# Editing a minibinder against a flavin reductase-like protein

The target is a flavin reductase-like domain-containing protein from Parvularculaceae.

Target sequence: MTFTVNDLKNTFTRYTTGVTIVSCIPSGSDKPIGITVNSFTSVSLDPPLVLWCIDRHSGVFDAFVGADSYAVSILREDQADISTRFATPGNHDFLEGETDTMATGAPVLRNRLAAIDCKVEARHDAGDHVILVGRIVDCDYRTGKPLMYVARSYLTGPEII

Starting binder, the first template for editing: SRKDRIIEELKELVKNGKYEEVLSILRELAKKLESDEFYIILTIGHYVSQNYPELEDLIDKIYDILDDHYREKYGGNGDSSYMLQQ

Predicted starting complex, target first:
Amino acid sequence: MTFTVNDLKNTFTRYTTGVTIVSCIPSGSDKPIGITVNSFTSVSLDPPLVLWCIDRHSGVFDAFVGADSYAVSILREDQADISTRFATPGNHDFLEGETDTMATGAPVLRNRLAAIDCKVEARHDAGDHVILVGRIVDCDYRTGKPLMYVARSYLTGPEII
Amino acid sequence: SRKDRIIEELKELVKNGKYEEVLSILRELAKKLESDEFYIILTIGHYVSQNYPELEDLIDKIYDILDDHYREKYGGNGDSSYMLQQ
């Protein structure tokens, strides 16, 4: 190999993304969990598919891989504190009143720029991660400014009508 | 809260150029292997990256502390949760 793990990390942080909270209700539980994700991407319009990737070493790995549904909450510019909270290992619980549900019962943030509610379509091994492909069964969007992430820094995106 | 006081103290140390003192405090916090300490270290990493992007060596050392802490508690290469699940 001609590069280090730090070279990879520094390369990846050059790619600007939005920020999401991916969430589910673990099998056998009634307590919703979430995790901050910027590996989210759209995949297909027909069928309507998205994906994100979960680290095999995540403390919530088994919960998400075992769940039949997940939701994606796209963050607003003023939600960097929520992003940092759910990015912290062991900080996966929602506060009282912070969530709502859509079609699958997977939790979404009440305060969000957009939401995508999914049934899990497929799970693919991908090295130290698993790719979780979701089939969209419901979605919504709002006006506002998105939270963005690049170079380990939060930025505010443009107003979206 | 305790987290908020520690975060504000660390931000003041960064503003005053006390980088080795910041790292010393973060390394002590990392010994506890708890979510609150992880949150503090990650918050400071974001603060320095956003407000002092030229301090590349400090930024790298802060994220090395996070990598080591993550690996000790969760295994793996320590890069996924504080890189927003990369």
């Amino acid at each position: 190999m001609t590069f280090t793990v730090n070279d990879l990390k520094n390369t990846f942080t050059r790619y600007t993304t939005g920020v999401t909270i991916v969430s589910c209700i673990p099998s056998g539980s009634d307590k919703p969990i979430g995790i901050t994700v910027n590996s989210f991407t759209s995949v297909s319009l027909d069928p309507p598919l998205v994906l994100w990737c979960i680290d095999r070493h995540s403390g919530v790995f088994d919960a998400f891989v075992g769940a039949d549904s997940y939701a994606v909450s796209i963050l607003r510019e003023d939600q960097a504190d929520i992003s940092t909270r759910f990015a912290t290992p062991g900080n996966h619980d929602f506060l009282e009143g912070e969530t709502d549900t859509m079609a699958t019962g997977a939790p979404v943030l009440r305060n969000r720029l957009a939401a995508i509610d999914c049934k899990v379509e497929a799970r693919h091994d991908a090295g130290d991660h698993v790719i979780l492909v979701g089939r969209i069964v419901d979605c919504d969007y709002r006006t506002g400014k998105p939270l963005m992430y690049v170079a380990r820094s939060y930025l505010t995106g443009p107003e979206i009508i | 809260s305790r987290k908020d006081r520690i975060i504000e103290e660390l931000k003041e140390l960064v503003k005053n150029g006390k980088y080795e003192e910041v790292l010393s405090i973060l390394r002590e916090l990392a010994k506890k292997l708890e979510s609150d300490e992880f949150y503090i270290i990650l918050t400071i990493g974001h603060y320095v990256s956003q407000n002092y992007p030229e301090l590349e060596d400090l930024i790298d050392k802060i994220y090395d502390i996070l990598d080591d802490h993550y690996r000790e508690k969760y295994g793996g290469n320590g890069d996924s949760s504080y890189m927003l699940q990369q």

All structures and binding outcomes here are computed predictions, not measurements.

## Alanine in place of Tyr39, glutamate in place of Asp67

The binder's Tyr39 rests against target Thr84, Arg85 and Thr88, and its Asp67 forms a salt bridge with target Lys9. Do these edits improve predicted binding?

No, they make it far worse, leaving no reliable pose, and are dropped. Alanine removes a ring and glutamate lengthens an acid, so either could be responsible.

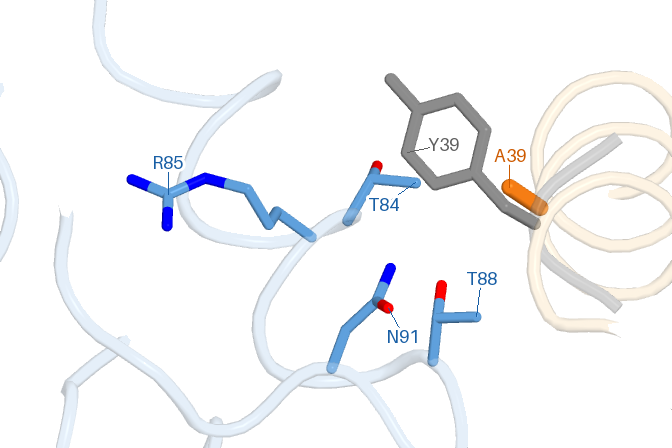
Alanine in place of Tyr39 near target Thr84, Arg85 and Thr88, with the old side chain gray, the new orange and the target blue. The close-ups each come from a single predicted structure, whose polar contacts are dashed; the text counts only contacts that most of the models share.

## Isoleucine in place of Leu42

Binder Leu42, in helix 3, touches target Thr84 and Ala87. With isoleucine there, is binding predicted to drop?

Yes, steeply, so leucine stays. No convincing complex forms, suggesting that side-chain shape matters here beyond hydrophobicity.

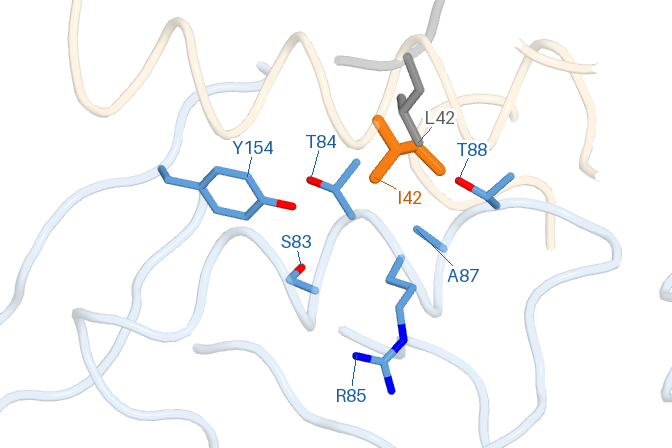
Isoleucine in place of Leu42, overlaid on the earlier pose near target Thr84 and Ala87.

## Isoleucine in place of Gln85

The binder's loop residue Gln85 grazes target Asn38 and Ser39. Is the isoleucine mutant a stronger predicted binder?

No, it is about level and is not kept. Isoleucine meets target His129, apparently to little benefit.

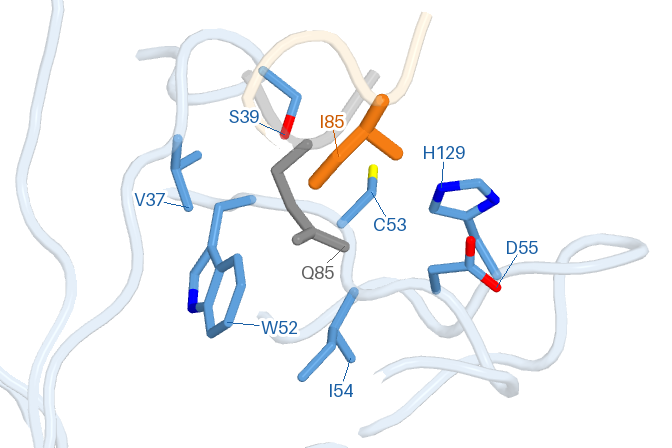
Isoleucine in place of Gln85, near target Ser39 and His129.

## Tyrosine in place of Thr43, histidine in place of Gln85

Binder Thr43 only brushes target Thr84, as Gln85 does Asn38 and Ser39. Do two rings here help predicted binding?

No, it becomes far worse, and both are discarded. The pose is uncertain; either ring might crowd the interface.

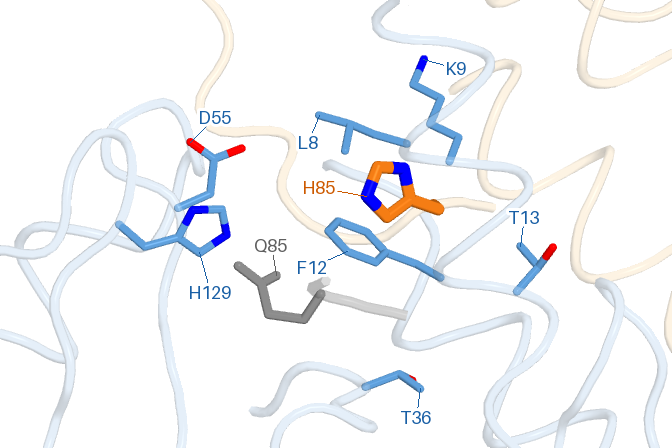
Histidine in place of Gln85, overlaid on the earlier pose near target Lys9, Phe12 and His129.

## Arginine in place of Ser49

Binder Ser49 lies against target Arg152, and its backbone hydrogen-bonds to Ser153. Suppose it becomes arginine: is binding expected to fall?

Yes, sharply, and serine remains. The mutant has no dependable pose, plausibly because a long, positive side chain is unwelcome beside Arg152.

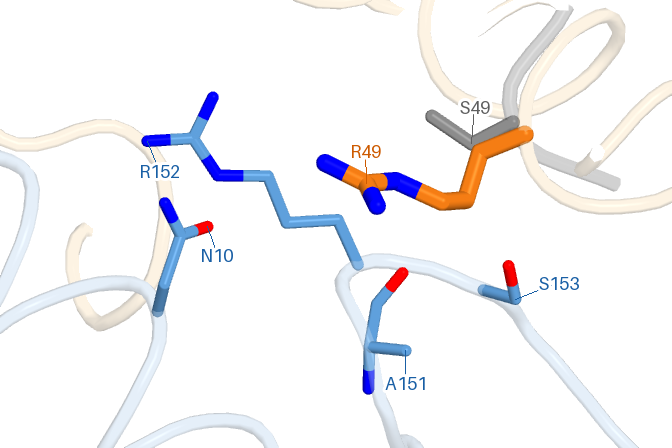
Arginine in place of Ser49, near target Arg152 and Ser153.

## Tyrosine in place of Asp79

Asp79, in the binder's tail, sits near the like-charged target Asp55. Is the tyrosine mutant predicted to bind more strongly?

Yes, and it becomes the template. Tyr79 hydrogen-bonds to the backbone of target Ala87 and leans on Pro89. The pose shifts: binder Asn77 and Ser81 gain hydrogen bonds to target Asp128 and Asp55, while binder Gln50 loses one to Tyr154. Relieved repulsion and new contacts probably both help.

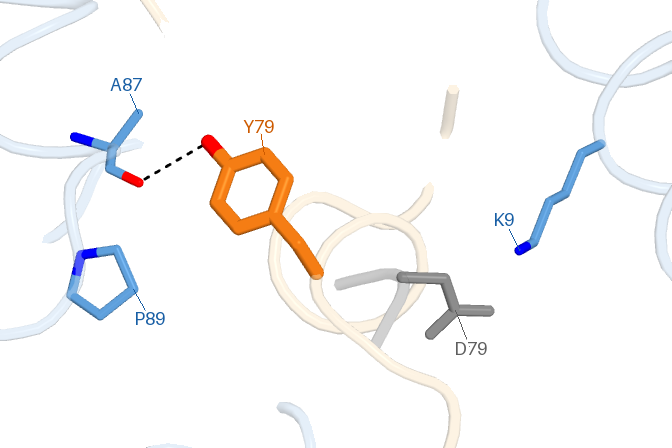
Tyrosine in place of Asp79, near target Lys9, Ala87 and Pro89.

## Tryptophan in place of Tyr79

Binder Tyr79 now engages target Ala87 and Pro89. Does tryptophan improve predicted binding?

No, it is far worse, with no trustworthy pose, so tyrosine stays. The larger ring lacks the hydroxyl and may not fit.

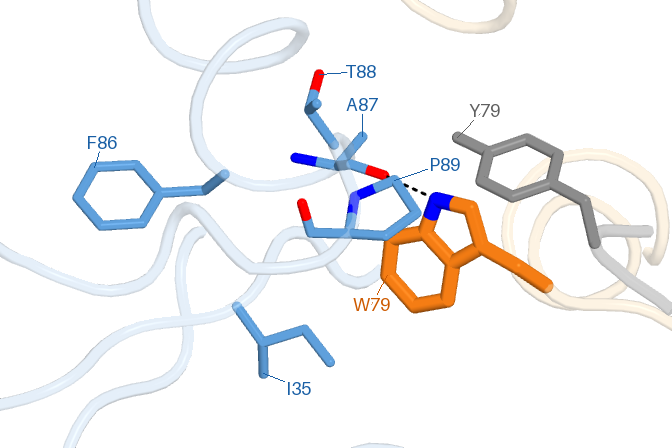
Tryptophan in place of Tyr79, near target Ala87, Thr88 and Pro89.

## Arginine in place of Tyr74

Binder Tyr74, in helix 4, also lies against target Pro89. With arginine there, is binding predicted to drop?

Yes, and the edit is rejected. Arginine finds no lasting partner, the pose moves, and binder Tyr79 loses both its contacts. Proline packs well against aromatic rings, which may explain the preference.

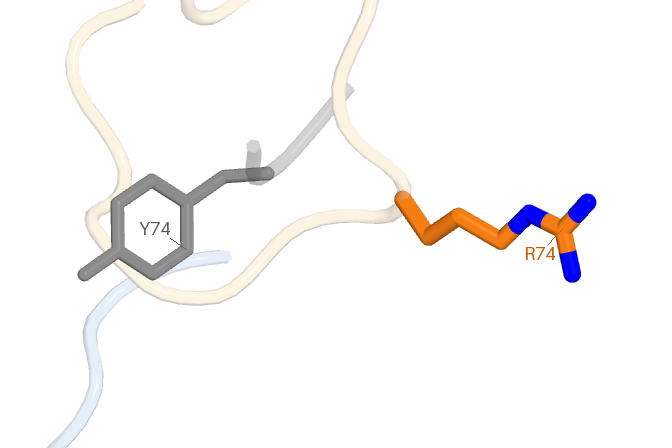
Arginine in place of Tyr74, with the old binder overlaid on the new pose and no target residue close enough to draw.

## Phenylalanine in place of Tyr63

Binder Tyr63, in helix 4, rests on target Arg152. Is the phenylalanine mutant a stronger predicted binder?

Yes, and it is the new template. The ring still meets Arg152, which gains a salt bridge with binder Asp60, and binder Gln50 regains its bond to the Tyr154 backbone. Removing the hydroxyl may let these neighbors settle better.

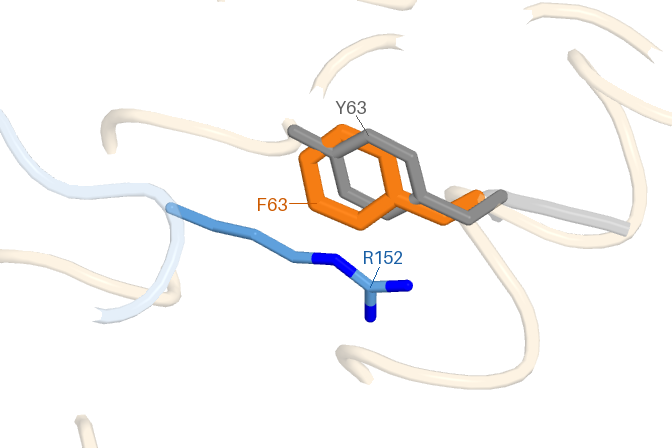
Phenylalanine in place of Tyr63, beside target Arg152.

## Threonine in place of Tyr39, leucine in place of Tyr79

Binder Tyr39 covers target Thr84 and Arg85, while Tyr79 bonds to the Ala87 backbone. Do these edits help predicted binding?

No, it is far worse, and neither is kept. Thr39 only skims the target, Leu79 moves to target Lys9, and the shifted pose loses binder Asp60's salt bridge and Ser35's hydrogen bond to the Pro89 backbone. Losing either tyrosine could be the cause.

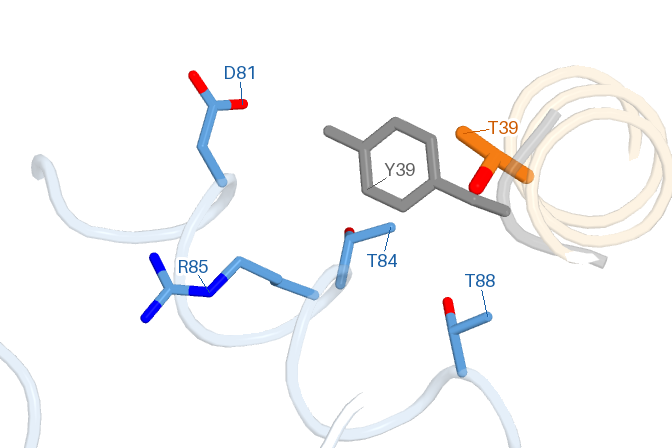
Threonine in place of Tyr39, near target Thr84, Arg85 and Thr88.

## Alanine in place of Val48

Binder Val48, in helix 3, has no steady contact with the target. Is alanine predicted to weaken binding?

No, it stays about level, and the template is unchanged. Alanine likewise makes no lasting contact.

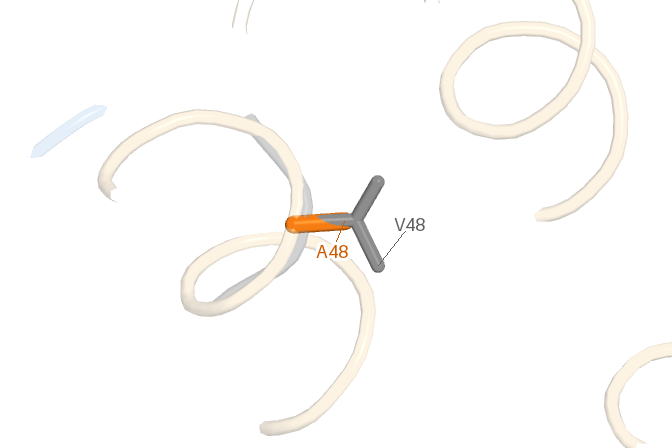
Alanine in place of Val48, with no target residue close enough to draw.

## Phenylalanine in place of Tyr82

Tyr82, in the binder's tail, touches target Lys9, Phe12 and Thr13. Is the phenylalanine mutant expected to bind more strongly?

No, about equally, and it is not adopted. Only the Phe12 contact remains, so the hydroxyl seems dispensable.

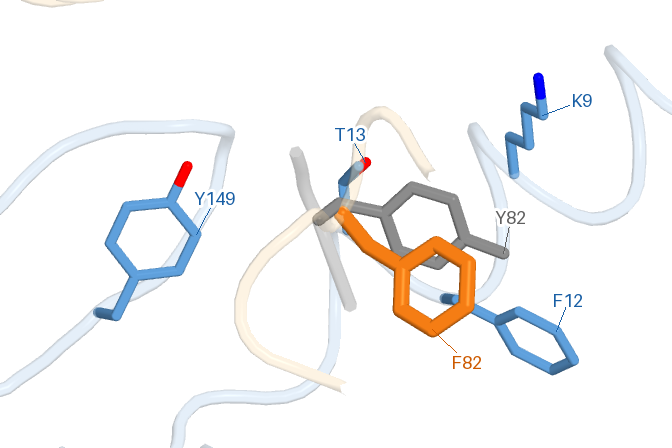
Phenylalanine in place of Tyr82, near target Lys9, Phe12 and Thr13.

## Tyrosine in place of Leu42, phenylalanine in place of Leu84

Binder Leu42 touches target Thr84. Binder Leu84 nestles against target Thr36 and Tyr149, its backbone bonded to Asn38. Do these edits improve predicted binding?

No, it is far worse, and both leucines stay. Tyr42 reaches Thr84 and Ala87, but Phe84 keeps only Asn38. Binder Ser49 gains hydrogen bonds while Ser35 loses its bond to Pro89. Either ring may be too bulky.

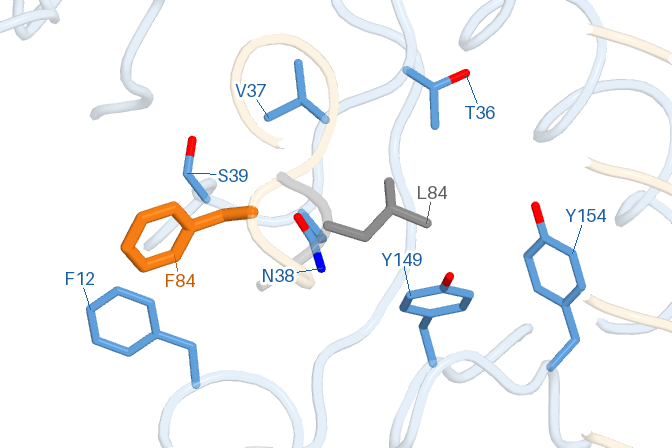
Phenylalanine in place of Leu84, near target Thr36, Asn38 and Tyr149.

## Methionine in place of Leu84

Binder Leu84 contacts target Thr36, Asn38 and Tyr149. Assuming methionine replaces it, is binding predicted to drop?

Yes, heavily, so leucine is retained. Methionine touches Thr36, Tyr149 and also Tyr154, but the backbone bond to Asn38 goes, as does binder Ser35's bond to Pro89. Leucine's shape may seat the tail better.

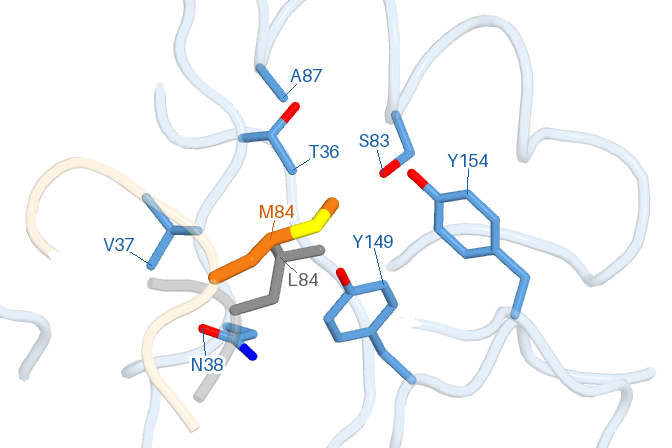
Methionine in place of Leu84, near target Thr36, Tyr149 and Tyr154.

## Valine in place of Tyr79, aspartate in place of Tyr82

Binder Tyr79 bonds to target Ala87, and Tyr82 lies against Lys9, Phe12 and Thr13. Is this mutant a stronger predicted binder?

No, it is weaker and is set aside. Val79 turns to Lys9, while Asp82 grazes target Asp55 and His129. The lost hydrogen bond, lost packing or neighboring acids could each contribute.

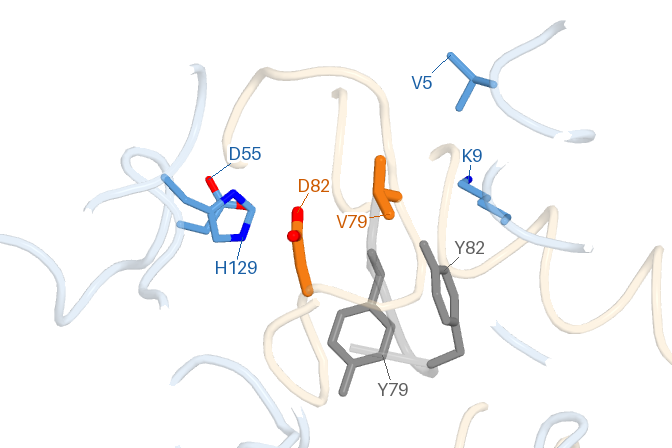
Valine in place of Tyr79 and aspartate in place of Tyr82, with the old binder overlaid on the new pose near target Lys9, Asp55 and His129.

## Alanine in place of Val48, tyrosine in place of His69

Neither binder Val48 nor His69, in helix 4, steadily touches the target. Do these edits improve predicted binding?

Yes, and both are kept. Neither new residue makes a lasting contact, so the contacts do not explain the gain. Ala48 alone changed little, which points to Tyr69 or the combination.

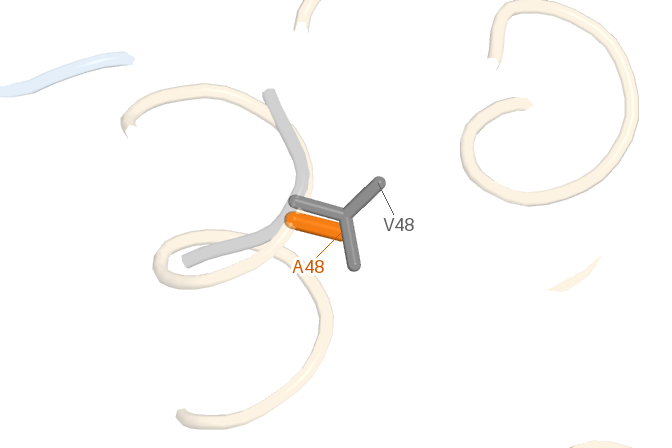
Alanine in place of Val48, with no target residue near enough to show.

## The resulting design

The best design carries Ala48, Phe63, Tyr69 and Tyr79. It is predicted to bind far better than the starting binder, with a confidently modelled interface.

Final sequence: SRKDRIIEELKELVKNGKYEEVLSILRELAKKLESDEFYIILTIGHYASQNYPELEDLIDKIFDILDDYYREKYGGNGYSSYMLQQ

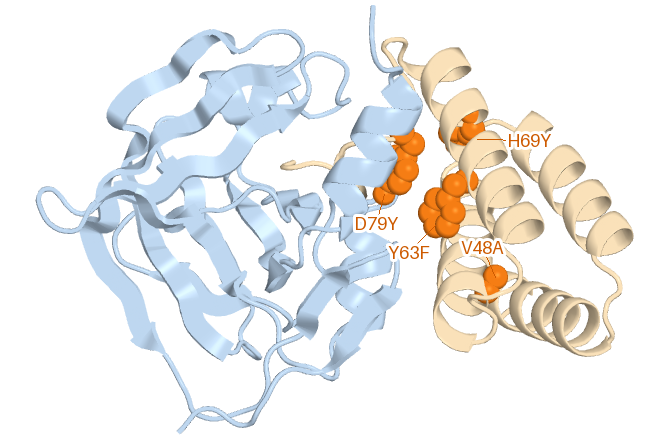
The final complex, with the target pale blue, the binder pale orange and side chains that differ from the start as orange spheres.

## What the predictions favor

Around target Thr84 to Pro89, the predictions favor binder Tyr74 against the proline, Tyr79 bonding to the Ala87 backbone, and leucine at 42. Binder Ser35, Phe38, Tyr39 and Tyr70 complete this patch, though none is tested alone.

At target Arg152, they favor a small Ser49 and the plain ring of Phe63, with Asp60 supplying a salt bridge. Nearby, binder His46 and Gln50 hydrogen-bond to target Tyr149 and Tyr154, while farther off binder Asp67 pairs with target Lys9. Leucine is preferred at binder position 84, although it is not among the final model's main contacts.

The edits to avoid are arginine at binder 49 or 74, isoleucine at 42, methionine at 84, and aspartate or tryptophan at 79. Every mutant lacking Tyr39 also fares badly, though always alongside another edit.